Variants of an antibody Fv against a helix-turn-helix protein

The starting design was an antibody Fv that sat across two helical stretches of a helix-turn-helix domain-containing protein from Streptomycetaceae. All structures and outcomes here were computed, and none was confirmed by experiment.

Target sequence: MDIPEVAQAAALAEVAKLGHDRGELLRQADELLTRIKPAAVKAVQAGAGRNRVRELAGVSTTLWYEWLDEAGIQVRPRAAKKTATKKATTSRKRETS

Starting design: VH: EVQLQQSGAELVKPGASVKLSCTASGFTITDVAMHWVKQRPEQGLEWIGRINPGSGFTKYDPKFQGKATITADTSSNSAYLQLSSLTSEDTAVYYCSRVIGIVPFDYWGQGTLVTVSA VL: DIQMTQSPSSLSASLGGKVTITCKASQDIHFNIAWYQHKPGKGPRLLIHEDLTLAPGIPSRFSGSGSGRDYSFSISNLEPEDIATYYCLQLAKGRTFGGGTKLEIK

Folding the sequences together gives this model.
């Protein structure tokens, strides 16, 4: 006959170990973001496609836009609303490179 | 030449609000992120927050949420810092600066002294 | 939040000498660090940014080193114009300045 307190203690110990192991992996993943961010910003500054860089970085669109926003990189141009200057459906300087 | 020109010193009473300005020349603020930094004697430098004028998005350090409001006016090429409900803890020099890509705070304004005195 | 511990808080050195200032982060910041010079009445001046890279126009007698949590900043061949307060800044998560180091020439 099993003693409920012994079975409970064993189950709690396994939960604690697996939770700790998961927590460590999450911590390591978070630390990698500090290394990925400058590399990703440098790639965009060098002319890499923003969508491609986000996909390679493996980050959410929300985090990606925050990184670009913090770096002063235009996230989404408002050019479609530049009617006064516009008349000038003019080019985006960085279209080709 | 890149310059950030800040508004002049302010002497204000507790409970009031103040709005500081930072006007850019040599670049267009919609090409950068504009940041504000607080300096108190013995406390060093503290990041307040930023605005990306191109998108309008702002972000604040939690310590300044509710205290600081950052805005920009692209037509005057200027960023602003408004501080509300002033206390003696708000007495400091406030700097504006910019961020472009990986290079942080490459140019700074000259600073604006705010003195909160009862 | 990442804390930055900068030391020493003040430093006195001779012309032509070398000084070293340290910043220790509370966690690994992987070269996401910058160094600034600050003189009274002016805004700070960027000296070194990410990956220990000298900013444009900064003489090579300024240098950065370190890795992980531990970073150092050195000025060799000290000149009178180097009298200033120096700050580190971490950019790994948020933005945290070190407490500053006041450099004097004796």

Numbering is sequential along each chain. Binder residues carry HC or LC for the heavy or light chain, and residues without a prefix are the target's.

CDR-H2 faced an acidic patch: HC Arg50 formed salt bridges with Asp69 and Glu70, HC Lys59 paired with Glu66, and HC Asn52, HC Ser55 and HC Phe57 gathered around Asp69. In CDR-H3, HC Gly101 met the backbone of Ala71, while HC Ile102 lay against Pro38, Val41 and Lys42. The light chain followed the target from Asp30 to Lys42 and reached Glu70 through LC Arg95. Each variant was built on, and compared with, the best design so far, the incumbent.

The first variant combined HC Asp31Met, HC Arg50Lys and HC Gly54Glu, and was predicted to bind more weakly. It could not be placed reliably on the target. Of the original residues, only the arginine had made substantial contacts, so disturbing its salt bridges is a plausible cause, although the changes were not separated.

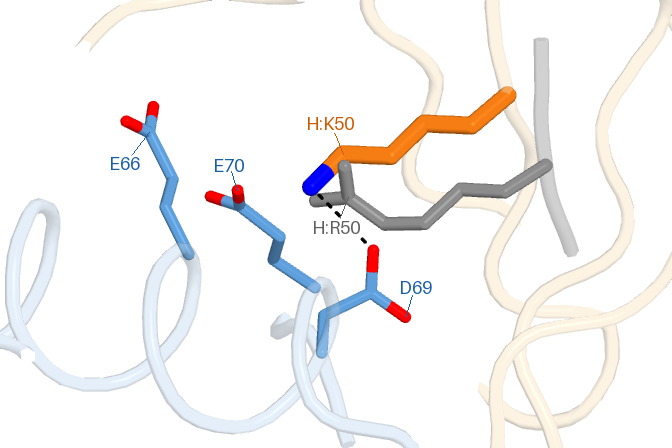
HC Arg50Lys beside Glu66, Asp69 and Glu70, with the old side chain gray, the new one orange and target residues blue. The close-ups each come from a single predicted structure, whose polar contacts are dashed; some don't hold up in repeat predictions, and the text doesn't count them.

Together, HC Arg50Tyr, HC Phe57Lys and LC Asn32His were predicted to be neutral. The tyrosine rested on Asp69 and Glu70 without the former salt bridges, and the lysine merely leaned on Asp69, as phenylalanine had. The histidine traded a hydrogen bond to the Thr34 backbone for contact with Pro38. The contacts do not explain why these polar losses were tolerated.

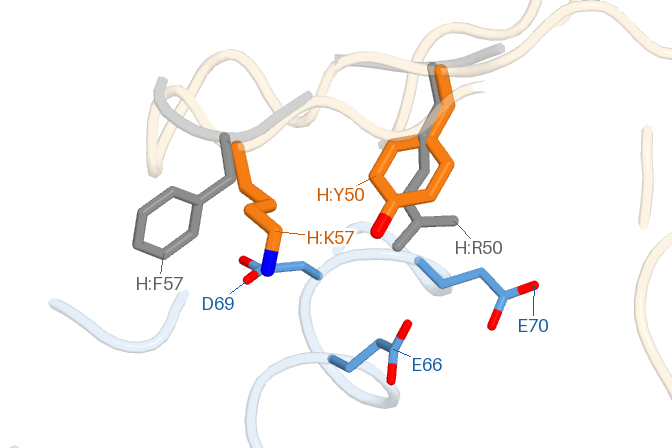
HC Arg50Tyr and HC Phe57Lys with Glu66, Asp69 and Glu70.

HC Gly101Trp underperformed in silico. Glycine had shared a main-chain hydrogen bond with Ala71, whereas the tryptophan variant gave no trustworthy complex. CDR-H3 probably approached the target too closely here to accommodate an indole ring.

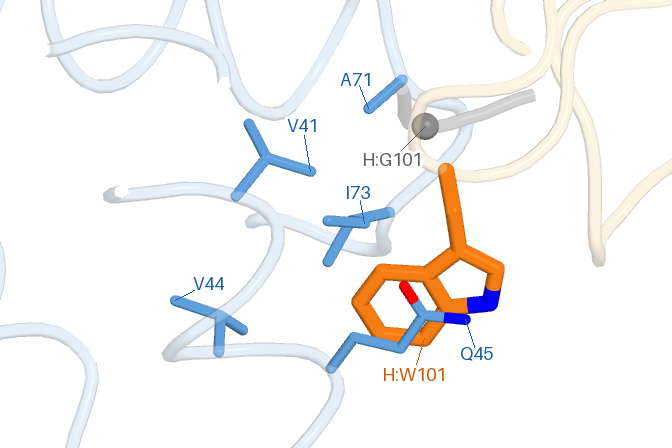
HC Gly101Trp among Val41, Val44, Gln45, Ala71 and Ile73.

With HC Ala33Ser and LC Glu50Asp, predicted binding was essentially unchanged. Serine added a hydrogen bond from CDR-H1 to the backbone of Glu70, a residue alanine had only grazed. The shorter acid in CDR-L2 kept the Lys42 salt bridge but gave up contact with Pro38, and the LC Leu91 backbone lost its bond to Lys37. Gains and losses may have cancelled.

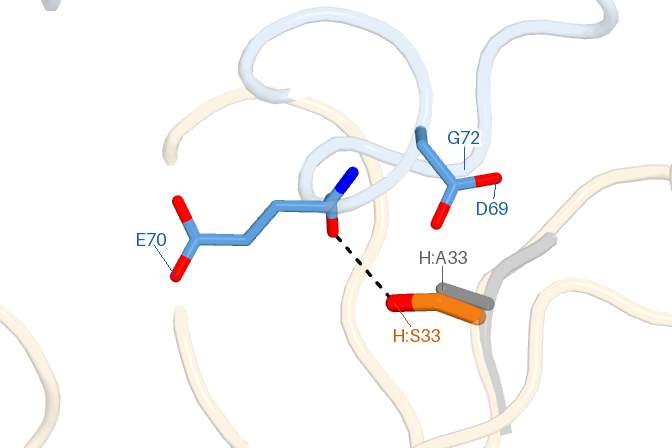
HC Ala33Ser next to Asp69, Glu70 and Gly72.

HC Phe57Arg was predicted to bind far more tightly and became the incumbent. Phenylalanine had offered Asp69 only a nonpolar surface, whereas arginine kept the packing, added a salt bridge and reached Tyr65. Nearby, HC Asn52 moved its backbone-directed hydrogen bond from Asp69 to Ile73. The likely benefit was giving the carboxylate a polar partner in place of an aromatic ring.

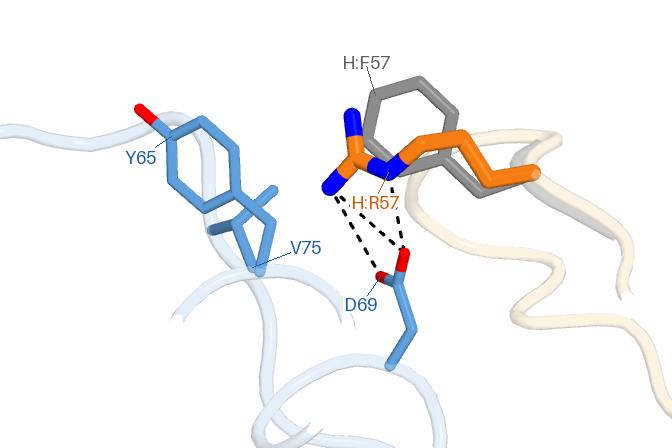
HC Phe57Arg with Tyr65, Asp69 and Val75, the old binder superposed on the new pose.

On that background, HC Ser55Arg made little difference to the modelled interface. Serine's hydrogen bond to Asp69 gave way to a salt bridge and packing against Tyr65 and Asp69, but HC Arg50 and HC Arg57 both lost their own bridges to that aspartate. The arginines appeared to compete for one carboxylate.

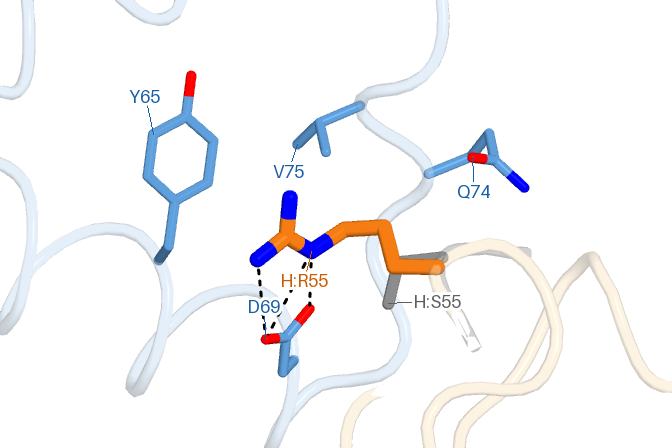
HC Ser55Arg near Tyr65, Asp69, Gln74 and Val75.

LC Phe31Tyr was predicted to be neutral. Neither ring at this CDR-L1 position touched the target consistently, so the added hydroxyl presumably had nothing to engage.

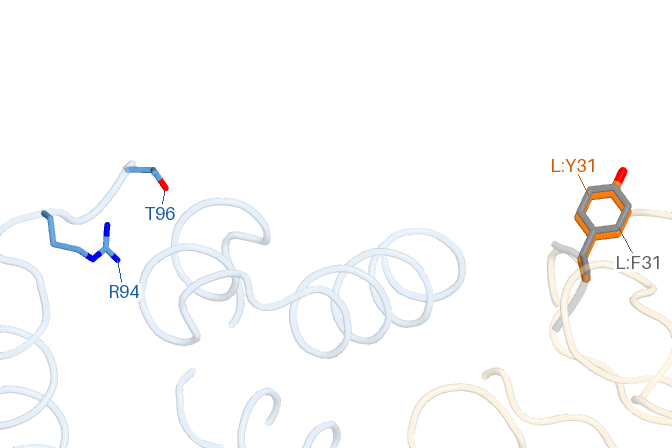
LC Phe31Tyr shown with the target's Arg94 and Thr96.

Pairing LC Phe31Pro with LC Arg95His improved the modelled interface, and both changes were carried forward. Proline settled against Arg35 and Pro38, where phenylalanine had made no lasting contact. In CDR-L3, histidine stayed against Glu70, giving up the salt bridge but removing a positive charge from beside Lys37. The new packing, the relief of repulsion or both could have been responsible.

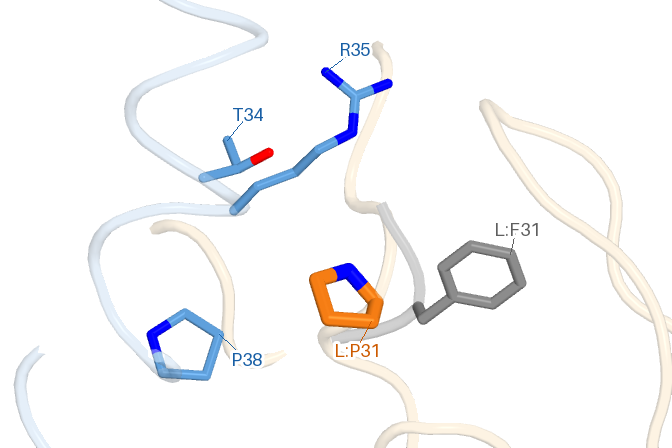
LC Phe31Pro with Thr34, Arg35 and Pro38, the old binder superposed on the new pose.

HC Asn52Ile was a poorer predicted binder. The asparagine had hydrogen-bonded to both Asp69 and the Ile73 backbone, while isoleucine could only rest against Asp69. HC Ser55 lost its bond to that residue as well. With size roughly conserved, the amide's polarity seems to be what mattered.

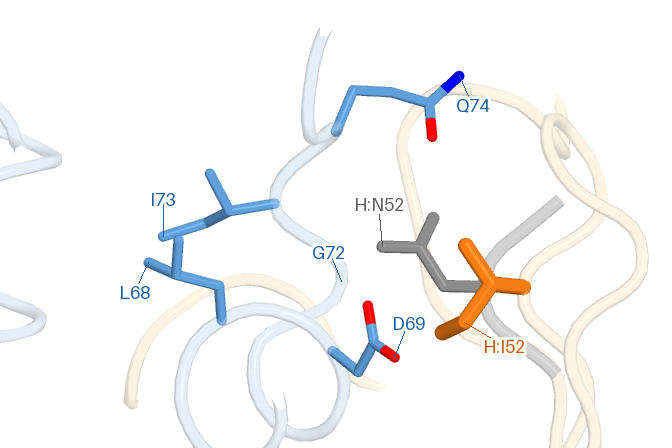
HC Asn52Ile among Leu68, Asp69, Gly72, Ile73 and Gln74.

With LC Asn32Val, the modelled interface deteriorated sharply. Valine still touched Pro38 but could not replace the amide's hydrogen bond to the Thr34 backbone. The LC His30 backbone also let go of Thr34, and LC Pro31 came away from Arg35 and Pro38, suggesting that the asparagine had held this stretch of CDR-L1 against the helix.

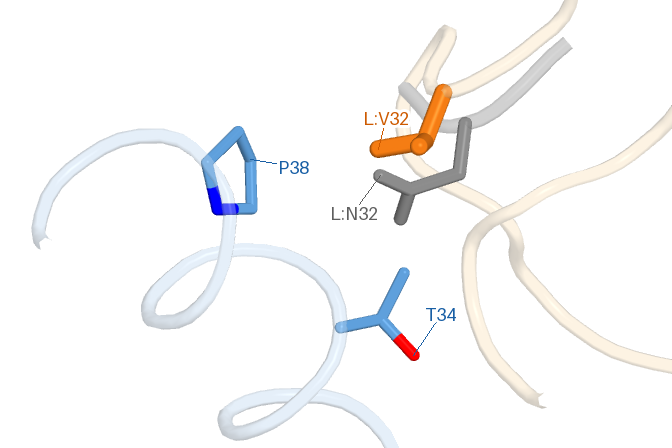
LC Asn32Val beside Thr34 and Pro38.

A variant carrying HC Val99Tyr, HC Gly101Pro and LC His30Phe was predicted to bind much more weakly. Tyrosine extended valine's Ala71 contact to Glu70, and phenylalanine preserved histidine's contacts with Thr34 and Arg35. Proline pressed against Val41, Gln45 and Ala71, but the main-chain hydrogen bond to Ala71 disappeared. Because proline lacks an amide hydrogen and restricts the backbone, it is the leading suspect, though it was not tested alone.

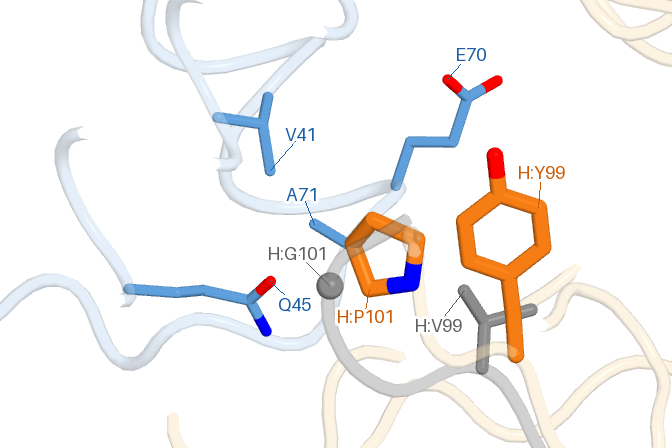
HC Gly101Pro and HC Val99Tyr with Val41, Gln45, Glu70 and Ala71.

HC Pro53His performed about as well as the incumbent in silico. Neither residue at this CDR-H2 position engaged the target persistently. The salt bridge between LC Lys93 and Asp30 also vanished at no evident cost, hinting that it contributed little.

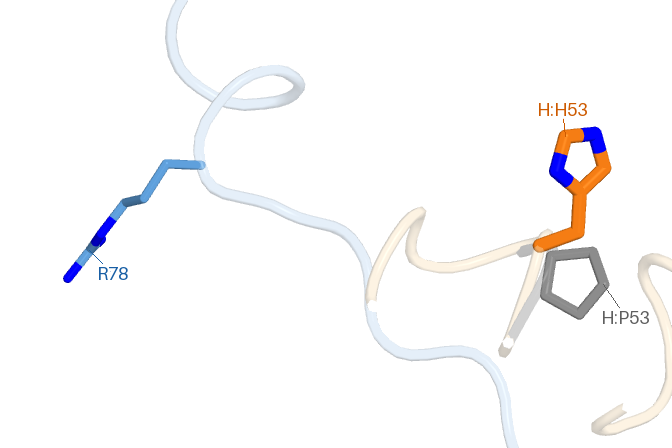
HC Pro53His shown with Arg78.

The combination of HC Ala33Ser, LC Asp28Tyr and LC Lys93Ser outperformed the incumbent in silico and replaced it. HC Ser33 again bonded to the Glu70 backbone, while LC Ser93 relinquished the Asp30 salt bridge. LC Asp28 had paired with Arg35 but sat close to the like-charged Glu31; tyrosine removed that charge and lay along Glu31, Thr34 and Arg35. Since HC Ala33Ser had appeared in a neutral variant, the tyrosine is an attractive explanation, but its share was not isolated. Elsewhere, HC Arg50 lost its bridge to Asp69.

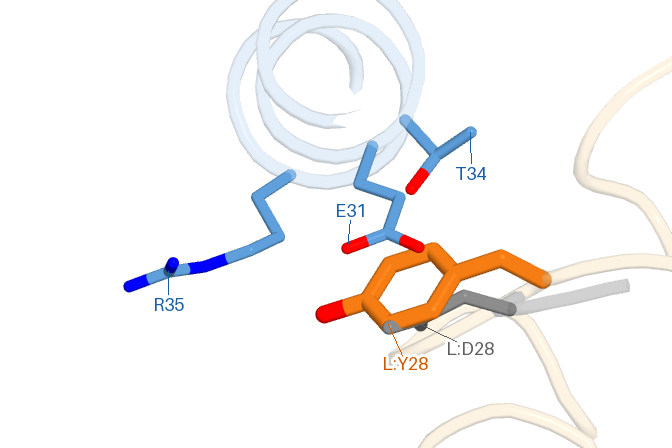
LC Asp28Tyr alongside Glu31, Thr34 and Arg35.

On its own, HC Val99Tyr was predicted to be neutral. Valine by now only skimmed the target, whereas tyrosine lay against Glu70 and hydrogen-bonded to it, perhaps offset by the lost bond between the LC Ala92 backbone and Lys37. This tolerance strengthened the case against the earlier HC Gly101Pro, although the background differed.

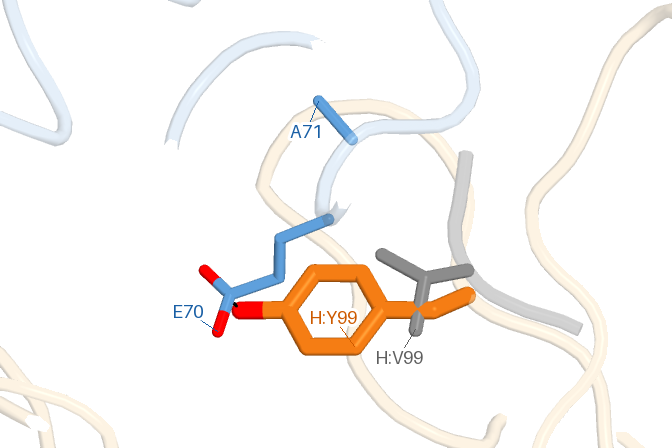
HC Val99Tyr next to Glu70 and Ala71.

Introduced together, HC Arg50Pro, HC Ile102Met and LC Asn32Phe were predicted to be strongly deleterious. No dependable arrangement of the complex emerged, so the new contacts are unknown. The changes put at risk arginine's packing on Asp69 and Glu70, isoleucine's fit around Val41, and asparagine's bond to Thr34. Any of them could have contributed.

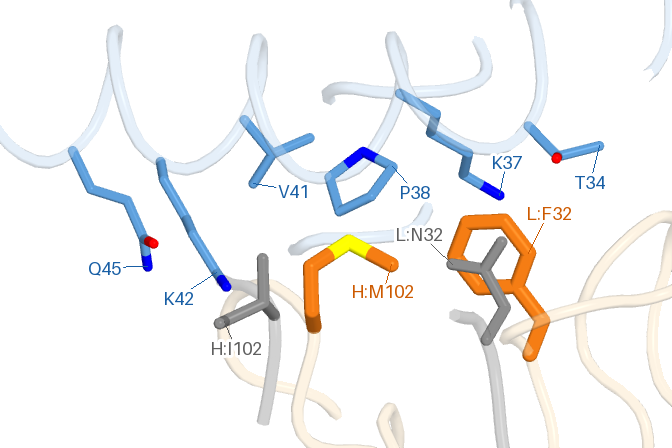
HC Ile102Met and LC Asn32Phe with Thr34, Lys37, Pro38, Val41, Lys42 and Gln45.

HC Arg57Thr left predicted binding about the same, and the arginine stayed. Threonine replaced the salt bridge and packing with a hydrogen bond to Asp69. In this background, then, a positive charge was dispensable. A direct polar bond to Asp69 may be what counts, something neither phenylalanine nor the earlier lysine had made.

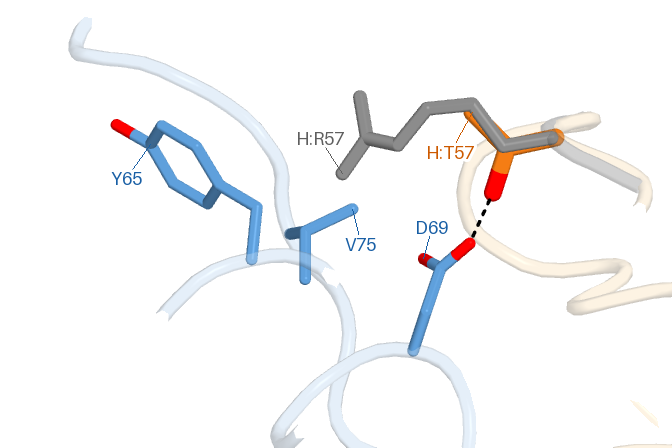
HC Arg57Thr near Tyr65, Asp69 and Val75.

HC Ser55Asn was neither a better nor a poorer predicted binder. Asparagine hydrogen-bonded to Asp69 just as serine had, so the two small polar residues appeared interchangeable.

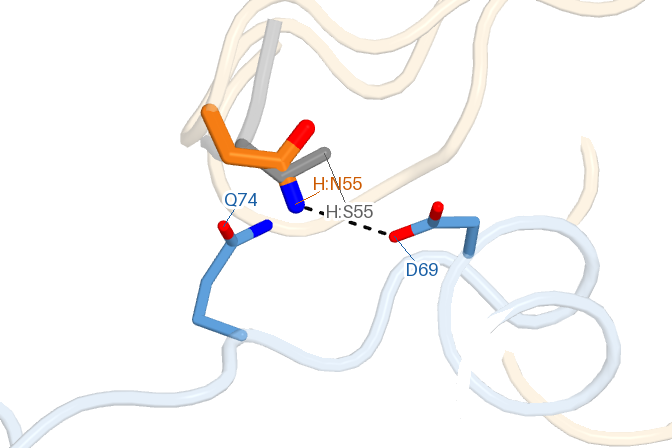
HC Ser55Asn with Asp69 and Gln74, the old binder superposed on the new pose.

The best design overall carried HC Ala33Ser, HC Phe57Arg, LC Asp28Tyr, LC Phe31Pro, LC Lys93Ser and LC Arg95His. It was predicted to bind far more tightly than the start, with a confidently modelled interface.

Final design: VH: EVQLQQSGAELVKPGASVKLSCTASGFTITDVSMHWVKQRPEQGLEWIGRINPGSGRTKYDPKFQGKATITADTSSNSAYLQLSSLTSEDTAVYYCSRVIGIVPFDYWGQGTLVTVSA VL: DIQMTQSPSSLSASLGGKVTITCKASQYIHPNIAWYQHKPGKGPRLLIHEDLTLAPGIPSRFSGSGSGRDYSFSISNLEPEDIATYYCLQLASGHTFGGGTKLEIK

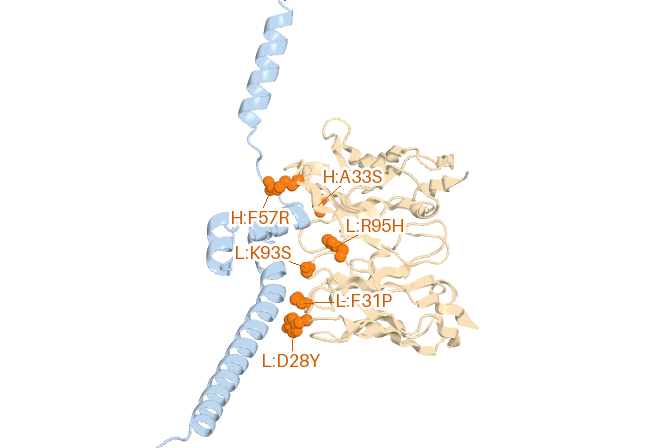
The whole final complex, with the target pale blue, the binder pale orange and side chains that differ from the start as orange spheres.

Against this target, the predictions favored surrounding Asp69 with polar partners: asparagine at HC 52, a hydrogen-bond donor at HC 55, and arginine or threonine at HC 57. HC Arg50, HC Ser33 and LC His95 covered Glu70, and HC Lys59 paired with Glu66. In CDR-H3, the preferred designs kept glycine at HC 101, bonded to the Ala71 backbone, and hydrophobic HC Ile102 against Pro38, Val41 and Lys42. Along the helix from Glu31 to Pro38, they combined uncharged packing residues, tyrosine at LC 28 and proline at LC 31, with an asparagine at LC 32 bonded to the Thr34 backbone.

The predictions argued against replacing either of those asparagines with an aliphatic residue, and against bulk, and probably proline, at HC 101. They offered no reward for crowding another arginine around Asp69, or for exchanging residues when neither the old nor the new one reached the target.